Q: What is the target, and where is its site?

A: It is the chemotaxis phosphatase CheX from Georgenia, possibly just one domain. The site is mostly helical, with adjoining loops and a strand, and mixes hydrophobic patches with acidic side chains.

Q: The target sequence is: MTATMADHVVTIAQDMFTAMIDGEPGLLTDRADDVVVLTEPVRAWVEIEGELPVRTVVATGRDTADRIARALLDMGPGEPVAVQDLRDALGEIANVIGGNLKGLMTGSNALSLPVVSLDDTQPAGDLVWERSLRWHEAPLVISVWEPDTTTDAKEDTQ

The starting design, a 64-residue minibinder, is: MSPDQIEILKLRRDLFRMFHKKDIDREEVERLFERIEELARRDPGVEEIANQTAYFAARRIGIR

Co-folded model of the target and the binder:
């Protein structure tokens, strides 16, 4: 994946948050020069299968994930977020971002179901790029990976 | 994103909120699909997004 695709993914995420979560632009900002520390990290991802397979990963802290879920699901501030609702919300975010990225790619591609990890696990693969963002000043990281079962990502360039 | 692309995202959000409630209103789902199809017929720029949204919703209803 190129840097151009990375910029598109960030734009997709910003538009998604505007349309589905915030109701206004400017609350998800690109802060690539910040050092990012996620407290109680959670991750959601999807994979785009095809000639150029990629995995799109969204990662943030647990408190931030709860706040995002409340906004997406039209819940009240501070309302407790059940674990399944958190999984559903994070998965939907990854699905929307990945699905829109798929729409920018050439060729016939398939989008996987979203996977959510609440225990700081991450799937195997090679990082292509990542971007550190801020949502209401809380860190949120979007990254793109080459899954280790992809094309010749199996190629032996170590 | 175009206004039509933004509308598709909002339709997707409405479907997601409906599925979260686990109180699926089939008439409302059908209305949302009809709107999605109308946008896709009228605006080639949103056809893929509209198809992805319909595919997602059908899987949630038919699978779950």
């Amino acid at each position: 994946m190129t840097a151009t695709m990375a910029d598109h993914v960030v734009t997709i995420a910003q538009d998604m948050f505007t349309a589905m979560i915030d109701g206004e632009p400017g609350l998800l900002t690109d802060r690539a020069d910040d050092v990012v520390v996620l407290t109680e990290p959670v991750r959601a991802w999807v994979e785009i299968e095809g000639e150029l397979p990629v995995r799109t990963v969204v990662a943030t802290g647990r408190d931030t994930a709860d706040r995002i879920a409340r906004a997406l699901l039209d819940m009240g501030p501070g309302e407790p977020v059940a674990v399944q609702d958190l999984r559903d919300a994070l998965g939907e975010i990854a699905n929307v971002i990945g699905g829109n990225l798929k729409g920018l790619m050439t060729g016939s591609n398939a989008l996987s179901l979203p996977v959510v990890s609440l225990d700081d696990t991450q799937p195997a693969g090679d990082l292509v790029w990542e971007r550190s963002l801020r949502w209401h000043e809380a860190p949120l990281v979007i990254s793109v990976w080459e899954p280790d079962t992809t094309t010749d990502a199996k190629e032996d360039t170590q | 994103m175009s206004p039509d692309q933004i509308e598709i995202l909002k339709l997707r959000r409405d479907l997601f909120r409906m599925f979260h409630k686990k109180d699926i209103d089939r008439e409302e789902v059908e209305r949302l699909f009809e709107r999605i199809e109308e946008l896709a017929r009228r605006d080639p720029g949103v056809e893929e997004i509209a198809n992805q949204t319909a595919y997602f919703a059908a899987r949630r209803i038919g699978i779950r």

How do they meet?

A: Every structure and outcome here is computed, and none is measured. The binder's first helix lays Leu9 against target Met16, Ala19, Met20 and Val96, and Phe16 against target Leu72 and Leu73. Binder Arg12 forms a salt bridge with target Glu92, while binder Arg17 hydrogen-bonds to the backbone of target Ala71 and Leu72. From the third helix, Glu48 pairs with target Lys102.

Q: All edits are to the binder, and each variant is built on and compared with the working design, the best so far. What about threonine in place of Lys10 and proline in place of His20?

A: The ranking is about level, so the working design stays. Lys10 only grazes the target. Proline loses histidine's hydrogen bond to target Asp85, though new contacts from the third helix may compensate.

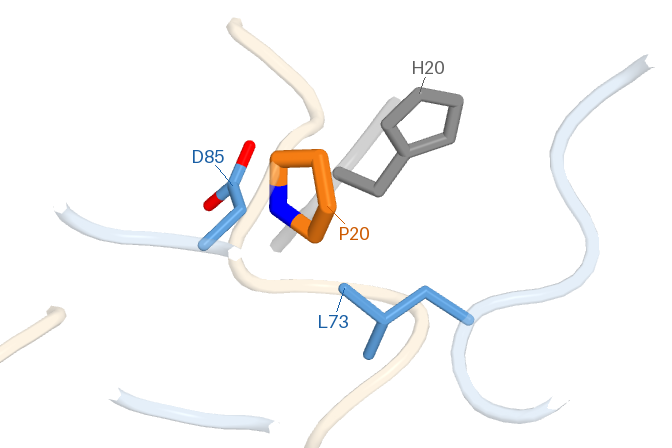
Proline in place of His20 near target Leu73 and Asp85, with the old binder laid onto the new pose; old side chains are gray, new ones orange and target residues blue. These views use one predicted model apiece and draw its polar contacts as dashes; the text follows the consensus of the predictions, so the two can differ.

Q: Tyrosine in place of both Arg12 and Phe16?

A: The pair is predicted to be harmless, but is not kept. Tyr12 trades the salt bridge with target Glu92 for a hydrogen bond, and binder Arg60 takes up the charge pairing. Tyr16 preserves most of phenylalanine's packing.

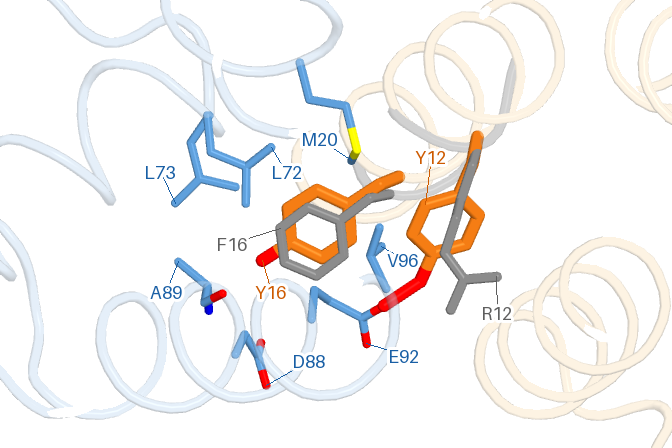
Tyrosine in place of Arg12 and Phe16, with target Met20, Leu72, Leu73 and Glu92.

Q: Tyrosine in place of Leu9 and asparagine in place of Glu48?

A: Predicted affinity rises sharply, and this becomes the working design. Tyr9 keeps leucine's contacts and extends to target Asp15, so the larger ring may cover this patch better. Asn48 gives up the salt bridge, instead bonding to the backbone of target Asn100 and resting against Gly103. Either edit could be responsible.

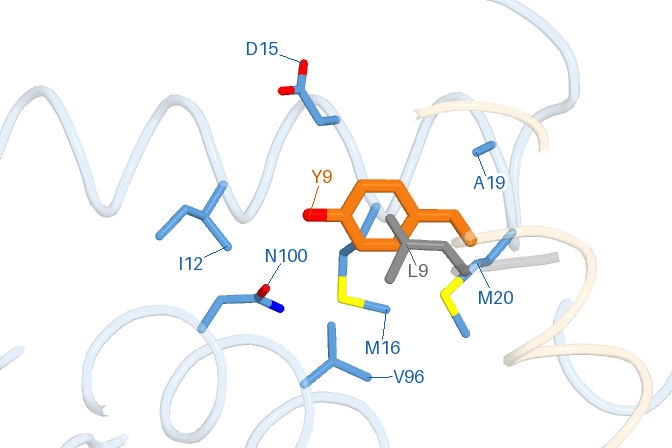
Tyrosine in place of Leu9, with target Asp15, Met16, Ala19, Met20 and Val96.

Q: Asparagine in place of His20, glutamine in place of Asn48, proline in place of Ile49 and isoleucine in place of Tyr55?

A: This variant ranks worse. Asn20 keeps the bond to target Asp85 but loses Asp88, while Gln48 moves its backbone bond to target Gly99. The other two positions make little contact, though proline may strain the third helix.

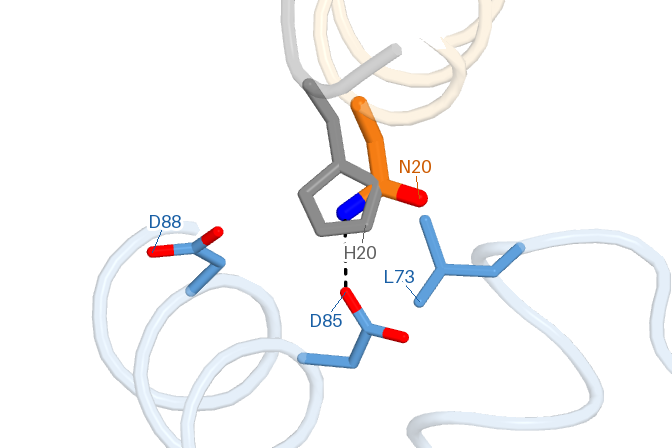
Asparagine in place of His20, with target Leu73, Asp85 and Asp88.

Q: Threonine in place of Ile6, serine in place of Arg17, and methionine in place of both Phe56 and Arg59?

A: It comes out far behind in the prediction. Serine appears too short for arginine's bonds to the backbone of target Ala71 and Leu72. The methionines lose contact with target Glu92 and Leu113, while position 6 still only brushes target Ala19.

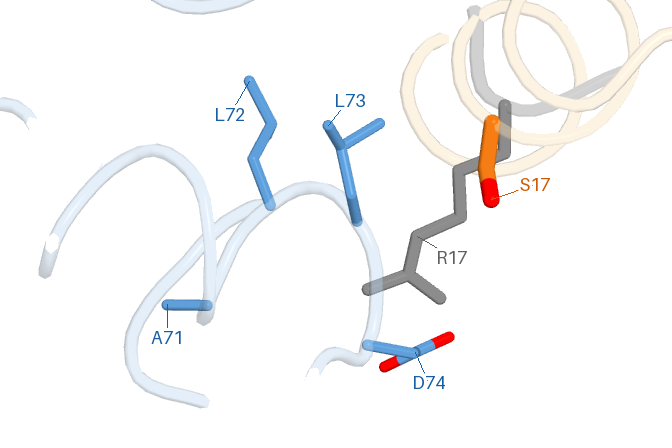
Serine in place of Arg17, with target Ala71, Leu72, Leu73 and Asp74.

Q: Methionine in place of Phe16, glutamine in place of Arg17 and phenylalanine in place of His20?

A: Predicted affinity falls steeply. Methionine keeps the old packing, but Gln17 loses the bond to target Ala71, and Phe20 cannot hydrogen-bond to target Asp85 or Asp88. The lost polar contacts are a plausible cause.

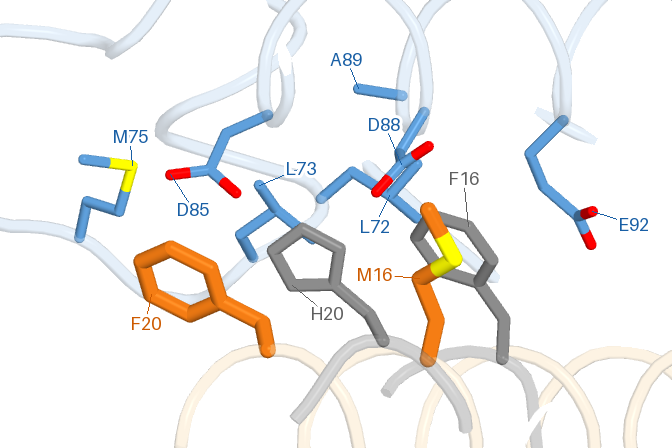
Methionine in place of Phe16 and phenylalanine in place of His20, with target Leu72, Leu73, Asp85 and Asp88.

Q: Glutamate in place of both Lys10 and Gln52, and tyrosine in place of Phe56?

A: The variant ranks better and becomes the working design. Position 10 still skims target Ala19, position 52 still sits against target Gly99, and position 56 against target Glu92. The contacts do not explain the gain.

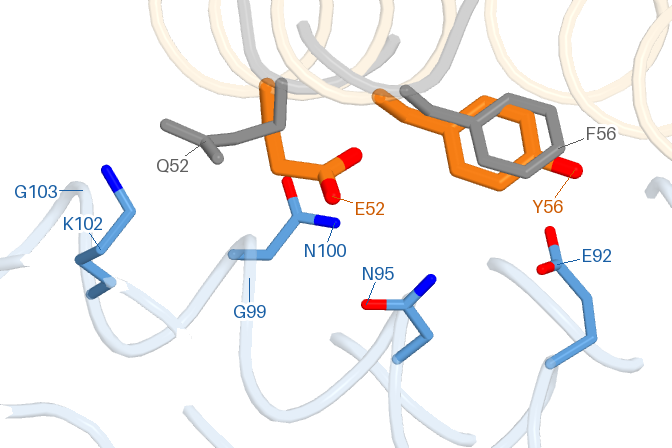
Glutamate in place of Gln52 and tyrosine in place of Phe56, with target Glu92, Asn95 and Gly99.

Q: Phenylalanine in place of Met1, valine in place of Arg17, histidine in place of Tyr56 and lysine in place of Arg59?

A: Together they are predicted to be very harmful. The pose shifts, with Phe1 settling on target Asp15 and Met16 as binder Tyr9 loses them. Valine cannot make arginine's backbone bonds, and neither His56 nor Lys59 holds a steady contact.

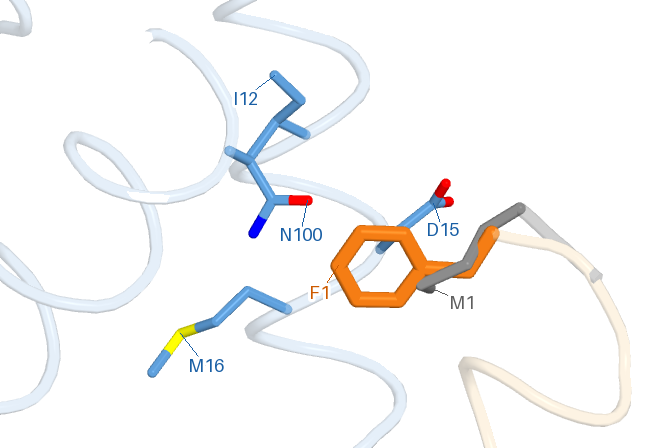
Phenylalanine in place of Met1 near target Asp15, Met16 and Asn100, with the old binder laid onto the new pose.

Q: Arginine in place of both Ile6 and Lys21, leucine in place of Phe16 and phenylalanine in place of Leu32?

A: This comes out ahead in the prediction and is the new working design. Arg6 packs against target Ala19, and Leu16 keeps target Leu72, Leu73 and Glu92 while releasing Asp88. Arg21 grazes target Asp74, and Phe32 is off the interface. Binder Tyr9 and Arg12 gain hydrogen bonds to target Asn100 and Asn95, respectively, which may help, but no edit can be singled out.

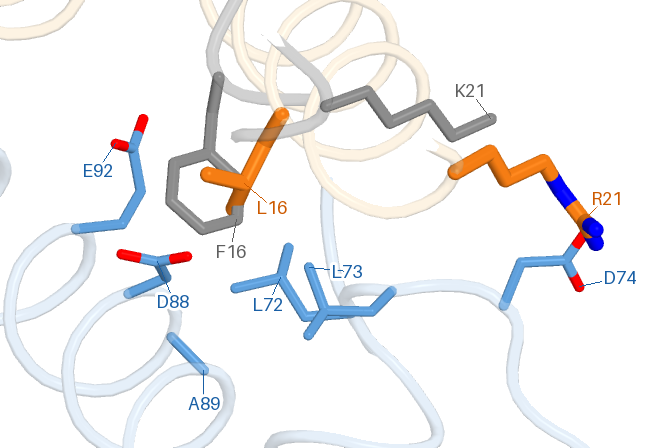
Leucine in place of Phe16 and arginine in place of Lys21, with target Leu72, Leu73, Asp74 and Glu92.

Q: Phenylalanine in place of Tyr9, glutamine in place of Arg17 and threonine in place of Glu52?

A: It ranks far worse. Phe9 packs well but lacks the hydroxyl that bonds to target Asn100, and Gln17 again misses target Ala71. Thr52 keeps the contact glutamate now makes with target Leu111, so suspicion falls on the lost hydrogen bonds.

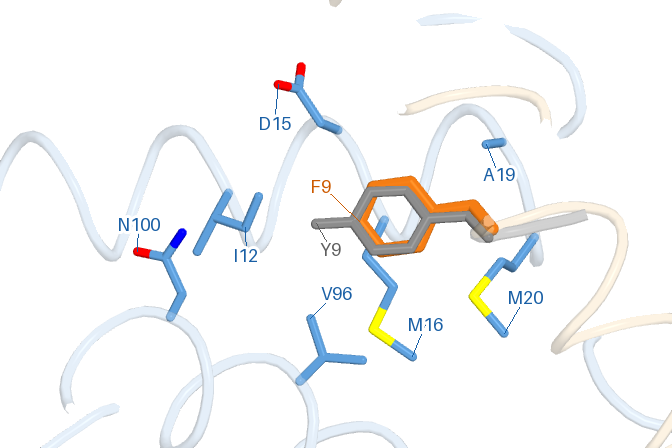
Phenylalanine in place of Tyr9, with target Met16, Met20, Val96 and Asn100.

Q: Phenylalanine in place of Arg12, isoleucine in place of Leu16, histidine in place of Asn48 and glutamate in place of Arg59?

A: Predicted affinity falls. Phe12 loses the polar links to target Glu92 and Asn95, and this time binder Arg60 also loses a salt bridge, to target Asp88. Ile16 slips off target Leu73, His48 makes no backbone bond, and Glu59 scarcely reaches target Leu113.

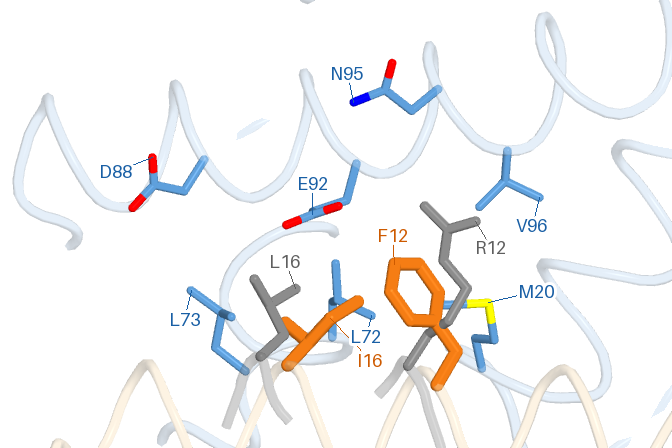
Phenylalanine in place of Arg12 and isoleucine in place of Leu16, with target Leu73, Glu92 and Asn95.

Q: Isoleucine in place of Leu11 and phenylalanine in place of Leu16?

A: The ranking barely moves, and neither edit is kept. Position 11 is off the interface. Phe16 regains target Asp88, while the bonds to target Asn95 and Asn100 disappear, perhaps an even trade.

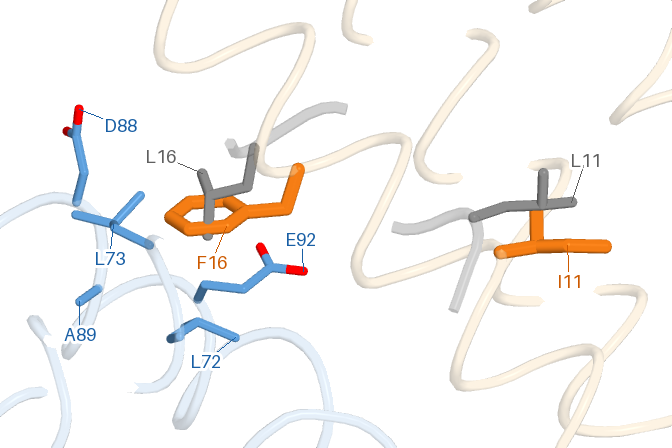
Phenylalanine in place of Leu16 and isoleucine in place of Leu11, with target Leu72, Leu73 and Asp88.

Q: Lysine in place of Arg17, phenylalanine in place of Glu52 and glutamine in place of Tyr56?

A: The prediction puts it far behind. Lysine keeps the charge but loses the backbone bonds, suggesting that arginine's branched hydrogen-bonding tip matters. Phe52 also moves from target Leu111 to Gly99, and Gln56 loses the packing tyrosine now makes with target Leu113 and Pro114.

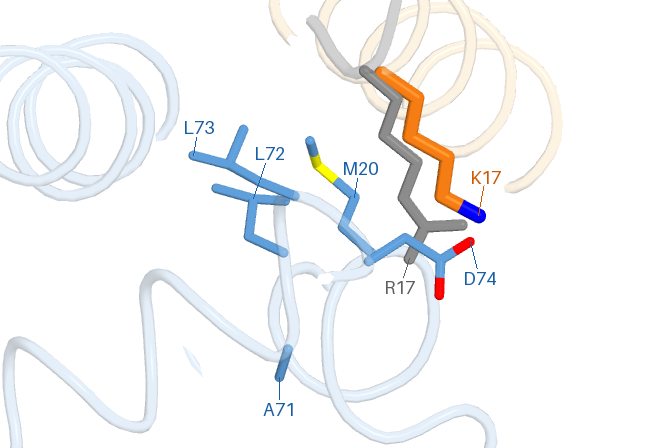
Lysine in place of Arg17, with target Ala71, Leu72, Leu73 and Asp74.

Q: Phenylalanine in place of Leu16, with threonine in place of Ile36?

A: This ranks worse. Phe16 makes the same contacts as when it was tolerated, which points to Thr36. That position has no steady target contact, so a polar side chain there may weaken the binder's own packing.

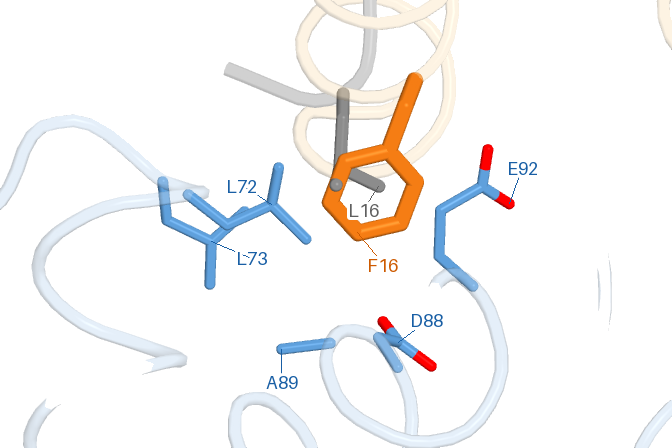
Phenylalanine in place of Leu16, with target Leu72, Leu73, Asp88 and Glu92.

Q: Alanine in place of Gln5, phenylalanine in place of Leu16 and leucine in place of Ile63?

A: These are predicted to be harmless, and the working design stands. Ala5 gives up only a glancing contact with target Asn100, and position 63 is off the interface. Phe16 again adds target Asp88 with no net benefit.

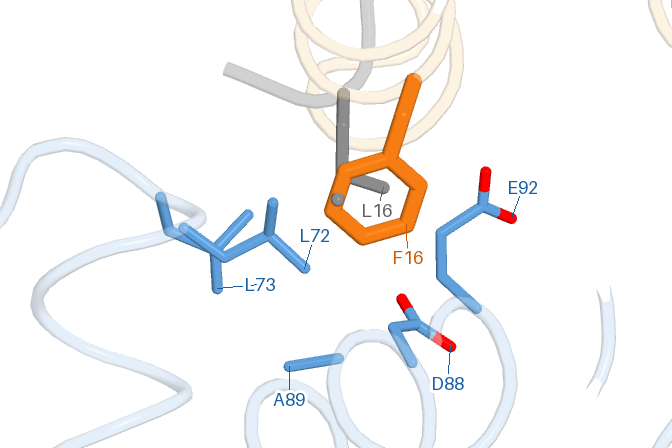
Phenylalanine in place of Leu16, beside target Leu72, Leu73, Asp88 and Ala89.

Q: Serine in place of Arg6 and glutamine in place of Arg59?

A: Predicted affinity drops a long way. The binder takes a different pose, and the arginines' contacts with target Ala19 and Leu113 vanish. These long side chains may anchor the edges of the interface.

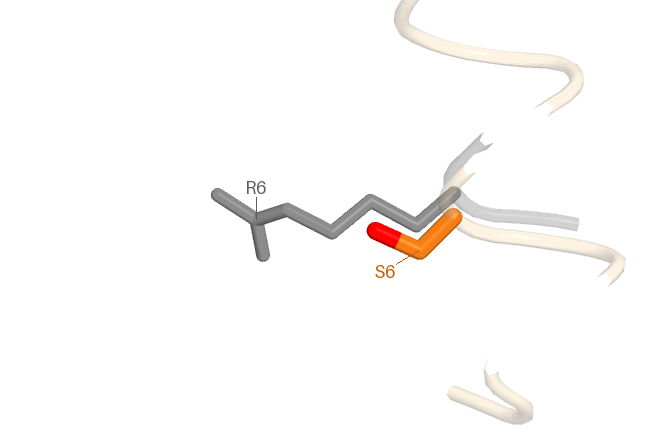
Serine in place of Arg6, with the old binder laid onto the new pose and no target residue close enough to draw.

Q: Arginine in place of Met1, tryptophan in place of Glu52 and glutamate in place of Arg60?

A: The variant ranks far worse. No reliable pose emerges, so explanations are tentative. Arg60 pairs with target Asp88 and Glu92, which would probably repel glutamate. Met1's packing around target Thr18 and Glu52's against target Leu111 are also at stake.

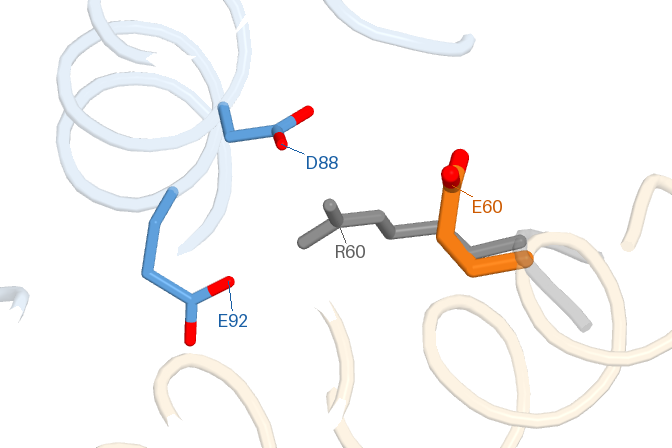
Glutamate in place of Arg60 near target Asp88 and Glu92, with the variant laid onto the earlier design's pose.

Q: Tyrosine in place of Phe33 and isoleucine in place of Leu39?

A: They are predicted to be very harmful. Neither second-helix position contacts the target steadily, before or after. The bonds to target Asn95 and Asn100 go, but level-ranking variants lose those too, so the contacts offer little explanation. The binder's own packing may be disturbed.

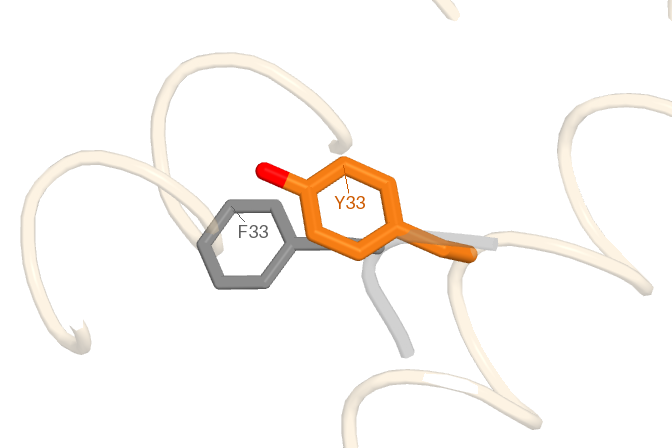
Tyrosine in place of Phe33, with no target residue close enough to draw.

Q: Which design is best overall?

A: The working design, carrying Arg6, Tyr9, Glu10, Leu16, Arg21, Phe32, Asn48, Glu52 and Tyr56. It ranks far better than the start, with a confidently predicted interface.

Its sequence is: MSPDQREIYELRRDLLRMFHRKDIDREEVERFFERIEELARRDPGVENIANETAYYAARRIGIR

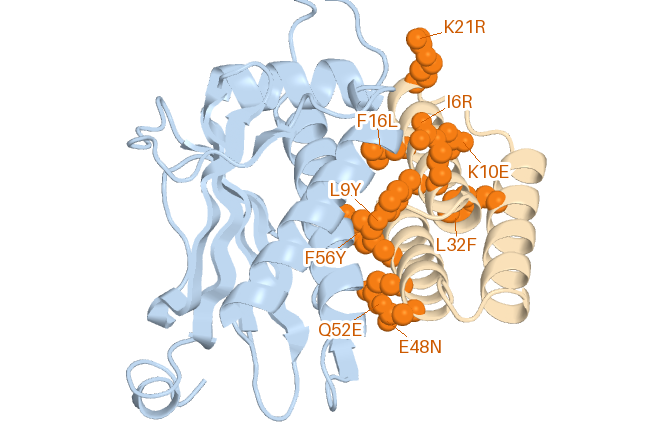
The final complex, with the target pale blue, the binder pale orange and side chains that differ from the start as orange spheres.

Q: What does this target want from a binder?

A: Since edits came in groups, the lessons are inferences. On the binder's first helix, the predictions favor tyrosine at 9 over the target's Met16, Met20 and Val96 patch, and leucine or phenylalanine at 16 against target Leu72 and Leu73. They favor arginine at 17 for the backbone of target Ala71 and Leu72, as every variant replacing it ranks far worse. Arg6 suits target Ala19, and hydrogen-bond donors at 12 and 20 suit target Glu92 and Asp85.

On the third helix, they favor Asn48 by the backbone around target Gly99, Tyr56 and Arg59 against target Leu113, and Arg60 facing target Asp88 and Glu92. They disfavor negative charge opposite those acids, shortening the edge arginines, and added polarity at hydrophobic positions in the binder's second helix, even away from the target.